The target is a helix-turn-helix DNA binding protein, and the binder is a nanobody.

Target sequence: MVHMTETKTAAPTFLTLADIARVIGVGIDSMRVYHQRASRNRRANAPKPGDLPAPDETFGRSPVWSAETVTEWIASRPGRGAGGGRPPRQA

Starting nanobody, with residues counted straight along the chain: EVQLVESGGGLVQAGGSLRLSCAASGSISSDPIYGWYRQAPGKQRVVVASIISDDLIYYSNSVKGRFTISRDNAKNTVYLQMNSLKPEDTAVYYCWLWKVGSPPYWGQGTQVTVSS

Backbone model:
Amino acid sequence: MVHMTETKTAAPTFLTLADIARVIGVGIDSMRVYHQRASRNRRANAPKPGDLPAPDETFGRSPVWSAETVTEWIASRPGRGAGGGRPPRQA
Amino acid sequence: EVQLVESGGGLVQAGGSLRLSCAASGSISSDPIYGWYRQAPGKQRVVVASIISDDLIYYSNSVKGRFTISRDNAKNTVYLQMNSLKPEDTAVYYCWLWKVGSPPYWGQGTQVTVSS
Repeated sequence: MVHMTETKTAAPTFLTLADIARVIGVGIDSMRVYHQRASRNRRANAPKPGDLPAPDETFGRSPVWSAETVTEWIASRPGRGAGGGRPPRQA
Repeated sequence: EVQLVESGGGLVQAGGSLRLSCAASGSISSDPIYGWYRQAPGKQRVVVASIISDDLIYYSNSVKGRFTISRDNAKNTVYLQMNSLKPEDTAVYYCWLWKVGSPPYWGQGTQVTVSS
């Protein structure tokens, strides 16, 4: 068996805004702006593609997102031009 | 630019096992996010599992306890070990990779068919 990294994880795991910032490689201030913008768009009934989704829970005053929500958000984010290999959709 | 090539799909009896592999090549970061999605006929593509970080692995409820995602960073390869397969697992399975600074990359998919 090849040497592999194993992670023993019990679901559900929640991520804070700071956790998401680390995962996608952006600063926390940028992440706060993304969150504020997406929240504003939702309040205006005008969500935009790539917006950070609504938090799944609020722990105290801190919003949190499930690992599923973060995975789906990252996988669905619009690219900046050259599209990667998008899987074909079955018609 | 990243290319992803899936392998390991096929036809299997219910209760059986398959191991999917996905080899990534090209400009790969030191810590990409890997995942597996599947799309059953007539349905939307859904997440099966992802390695968000070394400490954080996600499984959908429908596969928890039966599927295991793992990776070999030296080979830039992600695996999906699928045990106790059911007919409802029949789908095209896509591997997926995300790295900082780019949109996600997707493989072409590998068919998994589970007969009862």

Every structure and every outcome below is a computer model's view of the interface, not a lab measurement.

## Candidate 1: L56N

L56 sits in CDR2, the binder's second loop, where its greasy side chain rests against T13 and L15 of the target. The change puts a polar asparagine there. The result is a predicted loss, so the start remains the best design so far. The model finds no placement it trusts for N56, so its new contacts can't be read. A likely reason is that a polar amide suits the greasy L15 less well than leucine does.

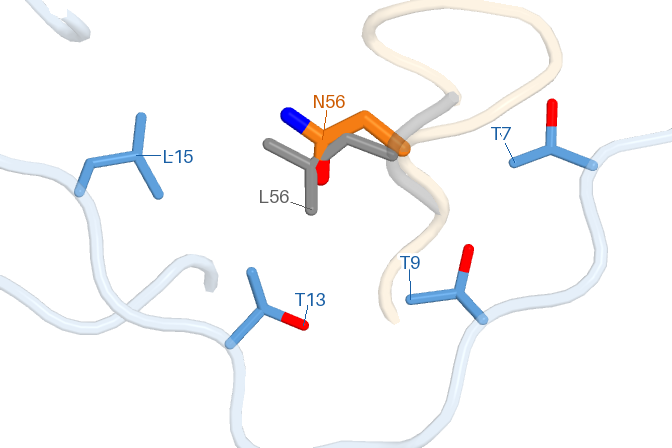
L56N laid onto the starting design's pose, with the old side chain in gray, the new one in orange and target residues T7, T9, T13 and L15 in blue. These views use one predicted model apiece and draw its polar contacts as dashes; the text follows the consensus of the predictions, so the two can differ.

## Candidate 2: I57P

Next door in CDR2, I57 has no lasting contact with the target. The change swaps it for proline. This too is a predicted loss, and the start carries on. The placement of P57 is uncertain, and the old contacts don't explain the result. Proline is the most rigid residue, so it may disturb the loop that its neighbors depend on.

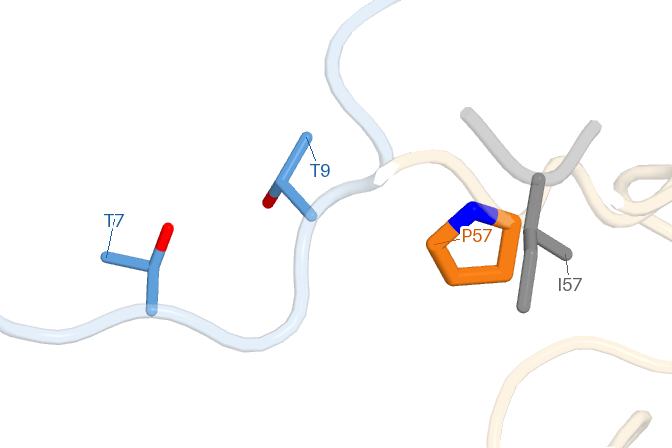
Close-up of I57P with target residues T7 and T9.

## Candidate 3: W98L

W98 is in CDR3, the third loop, and its broad ring system lies against I24 and I74 of the target. Leucine keeps the greasy character but gives up the rings. The model expects weaker binding, a plain predicted loss, and the start stays in place. No reliable position emerges for L98. The smaller, ringless side chain probably covers less of the two isoleucines.

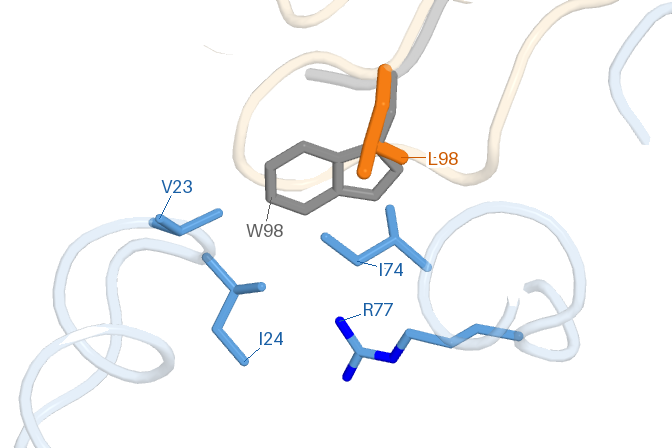
W98L laid onto the starting design's pose, with target residues V23, I24, I74 and R77.

## Candidate 4: D54N

D54, back in CDR2, makes no steady contact with the target. Asparagine is nearly the same size but carries no charge. The outcome is a predicted loss, and the start is still the best design so far. The model is unsure where N54 sits, and the contacts offer no explanation. The missing negative charge is the plainest difference, so it may matter here even without a direct partner.

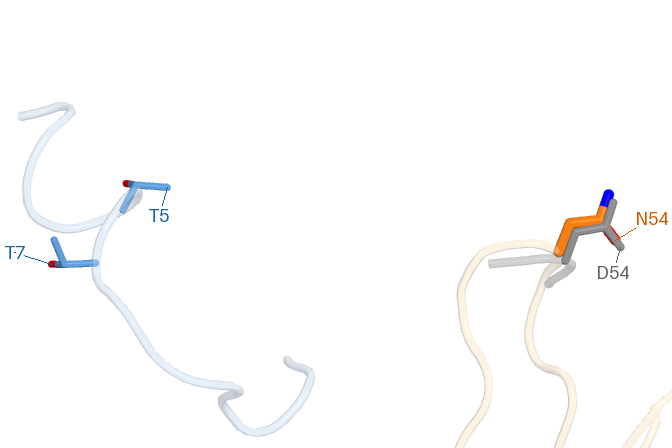
Close-up of D54N with target residues T5 and T7.

## Candidate 5: S50R

S50 is a small CDR2 residue that hydrogen-bonds to the target's T71 and nestles against it. The change installs arginine, which is long and positively charged. Again there is a predicted loss, and the start is kept. The pose around R50 isn't dependable enough to list contacts. Size is the likely problem, since a long side chain has to fit where a very short one sat close to T71.

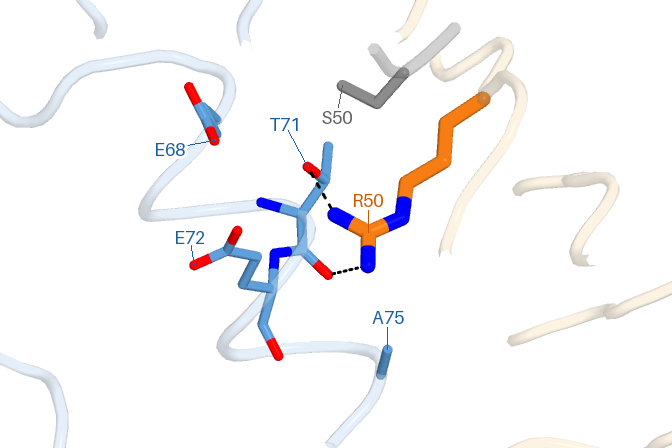
Close-up of S50R with target residues E68, T71, E72 and A75.

## Candidate 6: D55T

D55 is also in CDR2 and has only a fleeting contact with the target's T7. Threonine is uncharged and somewhat smaller. The model scores this as a predicted loss, leaving the start unchanged. T55 gets no trustworthy placement. So slight a contact explains little, though the change does remove a negative charge, as D54N did.

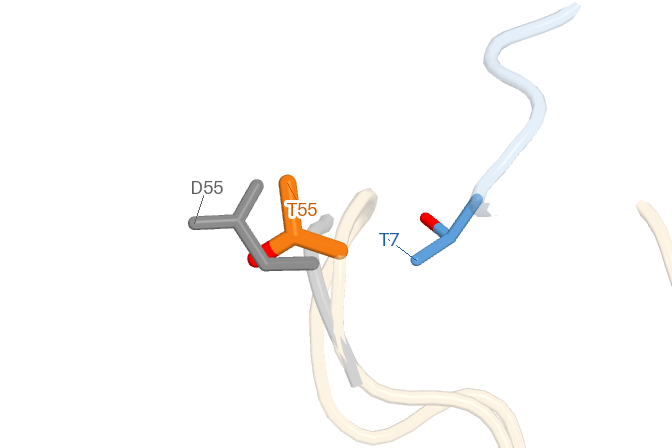
D55T laid onto the starting design's pose, with target residue T7.

## Candidate 7: W98Q

This candidate returns to W98 and its contacts with I24 and I74. Glutamine is polar and has no ring. A predicted loss follows, and the start holds its place. The position of Q98 is unclear. Leucine and glutamine differ in polarity but both lack a ring, which suggests that the ring is what this spot misses.

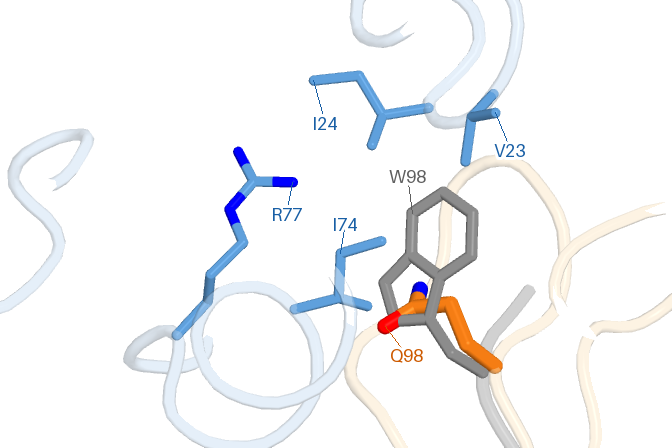
W98Q laid onto the starting design's pose, with target residues V23, I24, I74 and R77.

## Candidate 8: W98Q/S102G

The same glutamine is now paired with a second CDR3 change, S102G. W98 touches I24 and I74, while S102 has no steady contact with the target. The pair is a predicted loss, and the start remains the best design so far. Neither new residue is placed with confidence. Since W98Q alone also loses, the simplest reading is that glycine at 102 does not make up for the missing ring.

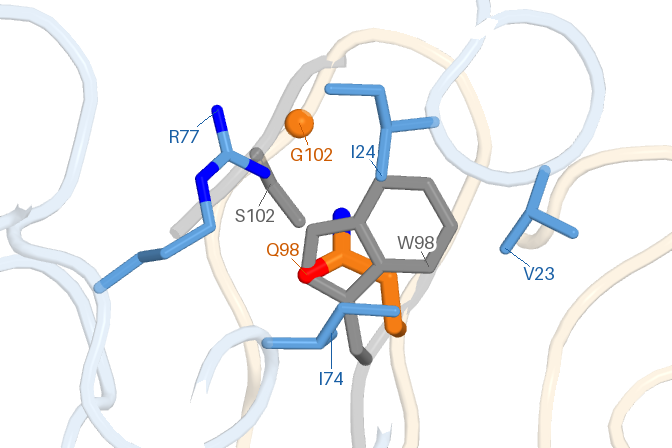
Close-up of W98Q/S102G with target residues V23, I24, I74 and R77.

## Candidate 9: W98Y

Here W98, still resting on I24 and I74, becomes tyrosine, which has a smaller ring and a hydroxyl group. This one is a predicted gain, and W98Y becomes the best design so far. Y98 keeps both isoleucine contacts, and its side chain adds a hydrogen bond to the backbone of I24. The modelled pose shifts as well, bringing V47 against T71 and V100 against G25. Tyrosine probably suits the site because it combines an aromatic face with a polar group.

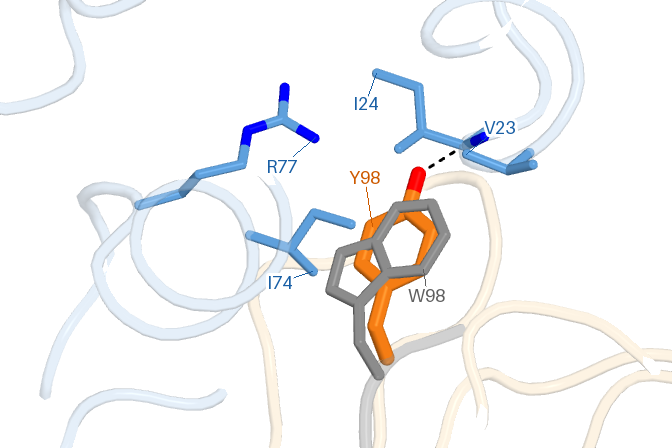
Close-up of W98Y with target residues V23, I24, I74 and R77.

## Candidate 10: L56R

With Y98 in place, the next change is at L56, which still rests on T13 and L15. Arginine is long and positively charged. The model returns a large predicted loss, and the W98Y design is kept. It can't settle R56 into a believable position. A charged side chain is a poor match for L15, in line with the loss seen for polar asparagine.

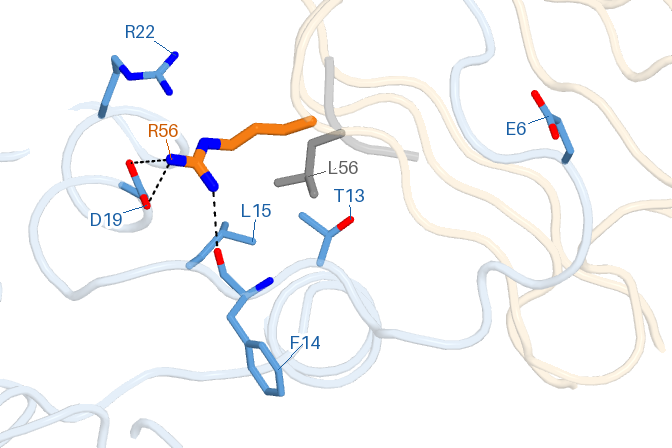
Close-up of L56R with target residues E6, T13, F14, L15, D19 and R22.

## Candidate 11: I52L/Y98Q

Two changes come together. I52, in CDR2, lies against V23 and A67, and Y98 holds I24 and I74 while hydrogen-bonding to the backbone of I24. They become leucine and glutamine. This is a large predicted loss, so the W98Y design stands. Neither new side chain is reliably placed. The pair can't be split here, but losing the ring at 98 fits the earlier losses at that position.

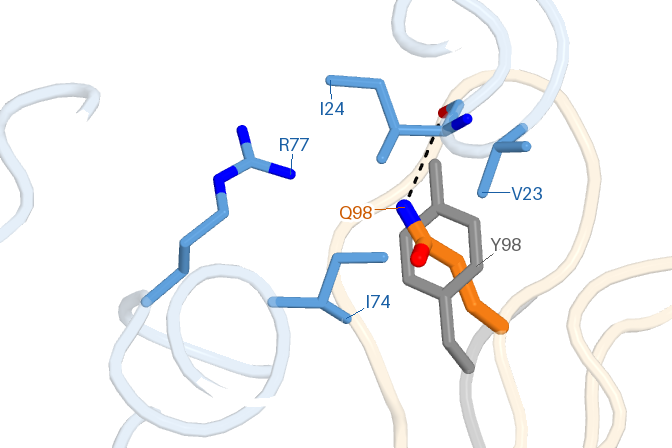
Close-up of Y98Q with target residues V23, I24, I74 and R77.

## Candidate 12: L56I/Y98R

L56, against T13 and L15, becomes isoleucine, while Y98, with its I24 and I74 contacts and its hydrogen bond, becomes arginine. The pair is a predicted loss, and the W98Y design remains the best so far. The pose shifts, but I56 still meets T13 and L15, and R98 still lies against I24 and I74. I33 even gains a contact with V23. What disappears is the hydrogen bond to I24 and the aromatic ring, and the ring is again a plausible reason.

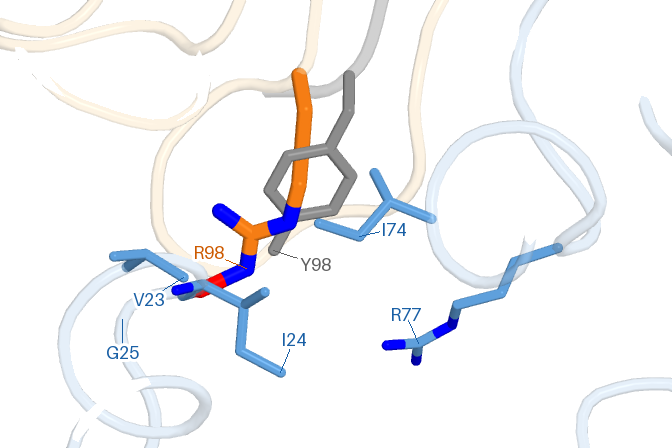
Close-up of Y98R with target residues V23, I24, G25, I74 and R77.

## Candidate 13: S50Q/I52V

S50, bonded to T71, becomes the longer glutamine, and I52, against V23 and A67, becomes the slightly smaller valine. Together they bring a large predicted loss, and the W98Y design carries on. The model trusts neither new position. The two effects can't be separated, though a longer side chain at 50 may crowd T71, as arginine might.

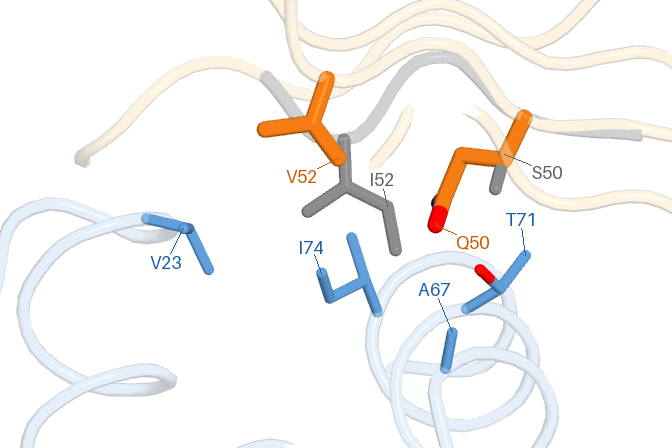
S50Q/I52V laid onto the earlier design's pose, with target residues V23, A67, T71 and I74.

## Candidate 14: L56I

This candidate tests L56I alone, on the W98Y design. The old leucine touches T13 and L15, and isoleucine is just as greasy but branches differently. The outcome is a predicted gain, and L56I joins W98Y in the best design so far. Oddly, the contacts thin out: I56 keeps L15 but not T13, and V47 lets go of E72. They don't explain the gain, although a greasy residue beside L15 is at least a sound match.

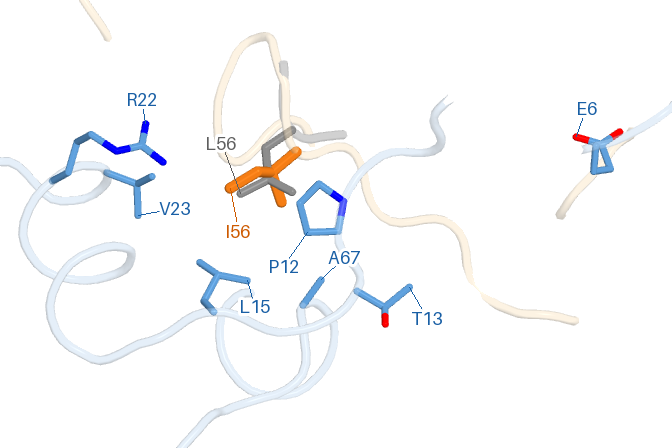
Close-up of L56I with target residues E6, P12, T13, L15, R22, V23 and A67.

## Candidate 15: I52L/S102G

In the updated design, I52 rests on V23, A67 and V70, while S102 still has no steady contact. They change to leucine and glycine. The model sees no real difference, so the best design so far is unchanged. L52 keeps A67 and V70 but leaves V23, and Y98 loses its hydrogen bond to the backbone of I24. Leucine matches isoleucine in size and greasiness, which may be why the pair holds level.

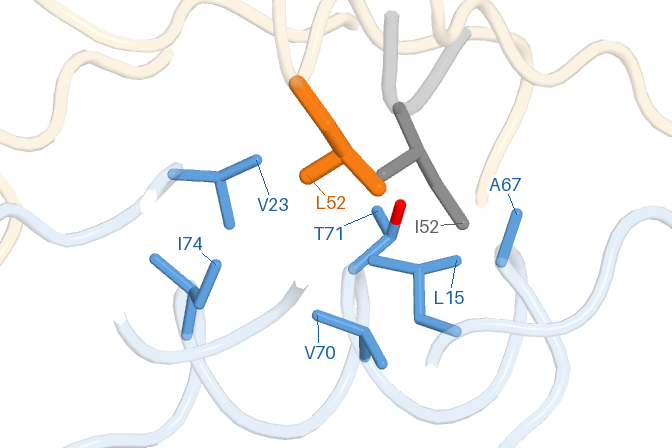
Close-up of I52L with target residues L15, V23, A67, V70, T71 and I74.

## Candidate 16: P32A/S102G

P32, in CDR1, has no steady contact with the target, and neither does S102. They become alanine and glycine. The pair is a predicted loss and is not carried forward. Both positions remain out of contact, but elsewhere Y58 loses its hydrogen bond to E68. S102G was also in the previous pair, which held level, so suspicion leans toward P32A without settling the matter.

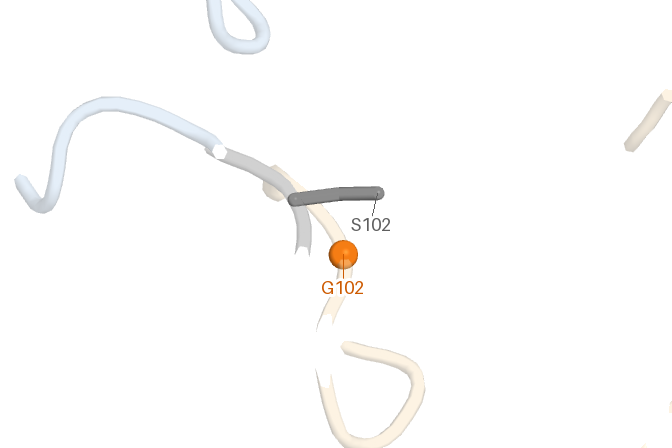
Close-up of S102G, with no target residue near enough to be drawn.

## Candidate 17: V100S

V100, in CDR3, lies against G25. Serine is smaller and polar. The prediction is a draw, and the best design so far keeps its valine. The side chain of S100 hydrogen-bonds to the backbone of I24 and G25. The new polar contacts probably offset the greasy one that is lost.

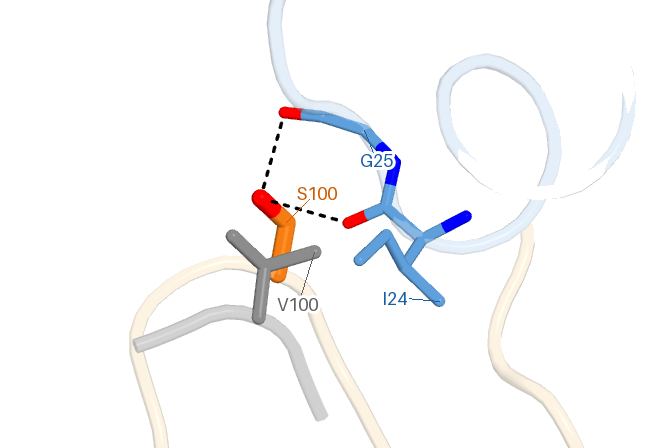
Close-up of V100S with target residues I24 and G25.

## Candidate 18: G101T/P104L

Two more CDR3 residues change together. G101 only grazes R80, and P104 rests on A75 and R77. They become threonine and leucine. This is a predicted gain, and both changes are carried forward. The pose shifts: L104 stays on A75 and forms a backbone-to-backbone hydrogen bond with R80, while T101 has no steady contact. I33 now reaches I24 and I74, and Y58 reaches T71. In exchange, Y98 loses its bond to the backbone of I24, and P103 leaves G79. Leucine's greasy side chain suits A75, but the gain can't be assigned to either change alone.

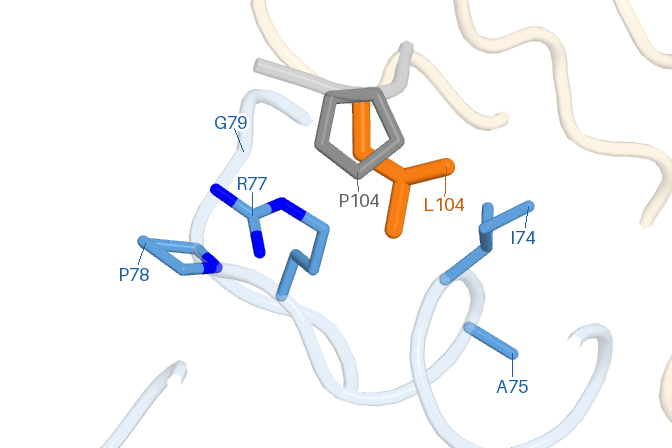
Close-up of P104L with the old binder laid onto the new pose, and target residues I74, A75, R77, P78 and G79.

## The final design

The overall best carries W98Y, L56I, G101T and P104L, and is a large predicted gain over the start. Its modelled interface is only moderately certain.

Final nanobody: EVQLVESGGGLVQAGGSLRLSCAASGSISSDPIYGWYRQAPGKQRVVVASIISDDIIYYSNSVKGRFTISRDNAKNTVYLQMNSLKPEDTAVYYCWLYKVTSPLYWGQGTQVTVSS

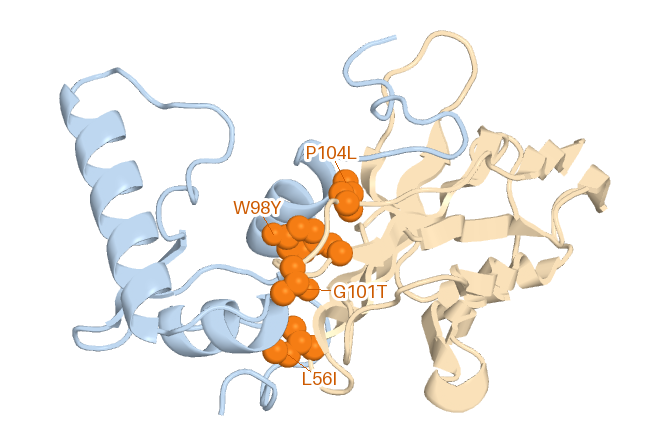
The whole final complex, with the target in pale blue, the binder in pale orange and the side chains that differ from the start as orange spheres.

## What this target wants from a binder

The predictions favor a greasy, partly aromatic surface against the target's V23, I24, A67, I74 and A75, with a few well-placed hydrogen bonds.

Position 98 gives the clearest lesson. It favors an aromatic side chain, and tyrosine does better than tryptophan. In the final model Y98 touches I24, I74 and R77 and hydrogen-bonds to R77. Leucine and glutamine lose there, and so does arginine, whose partner L56I gains on its own.

Position 56, facing L15, favors a greasy residue, with isoleucine ahead of leucine. Polar asparagine and charged arginine are best avoided. Position 52, against V23, A67 and V70, also appears to want a greasy side chain. Leucine holds level there in one pair, while valine was tried only alongside S50Q, so its own effect is unknown.

Position 50 seems to need something small beside T71. Arginine loses, and glutamine loses in a pair. Position 100 is more forgiving, as valine and serine come out even. Leucine at 104 looks promising against A75, but it was tested only together with G101T.

W96, against T71, I74 and A75, and W106, along the stretch from G79 to P87, also carry much of the final interface. Neither was varied, so keeping them is a cautious choice rather than a tested one.

Finally, residues that hardly touch the target can still matter. The predictions favor keeping D54 and D55, avoiding proline at 57, and treating P32 with care, though the evidence on P32 comes from a single pair.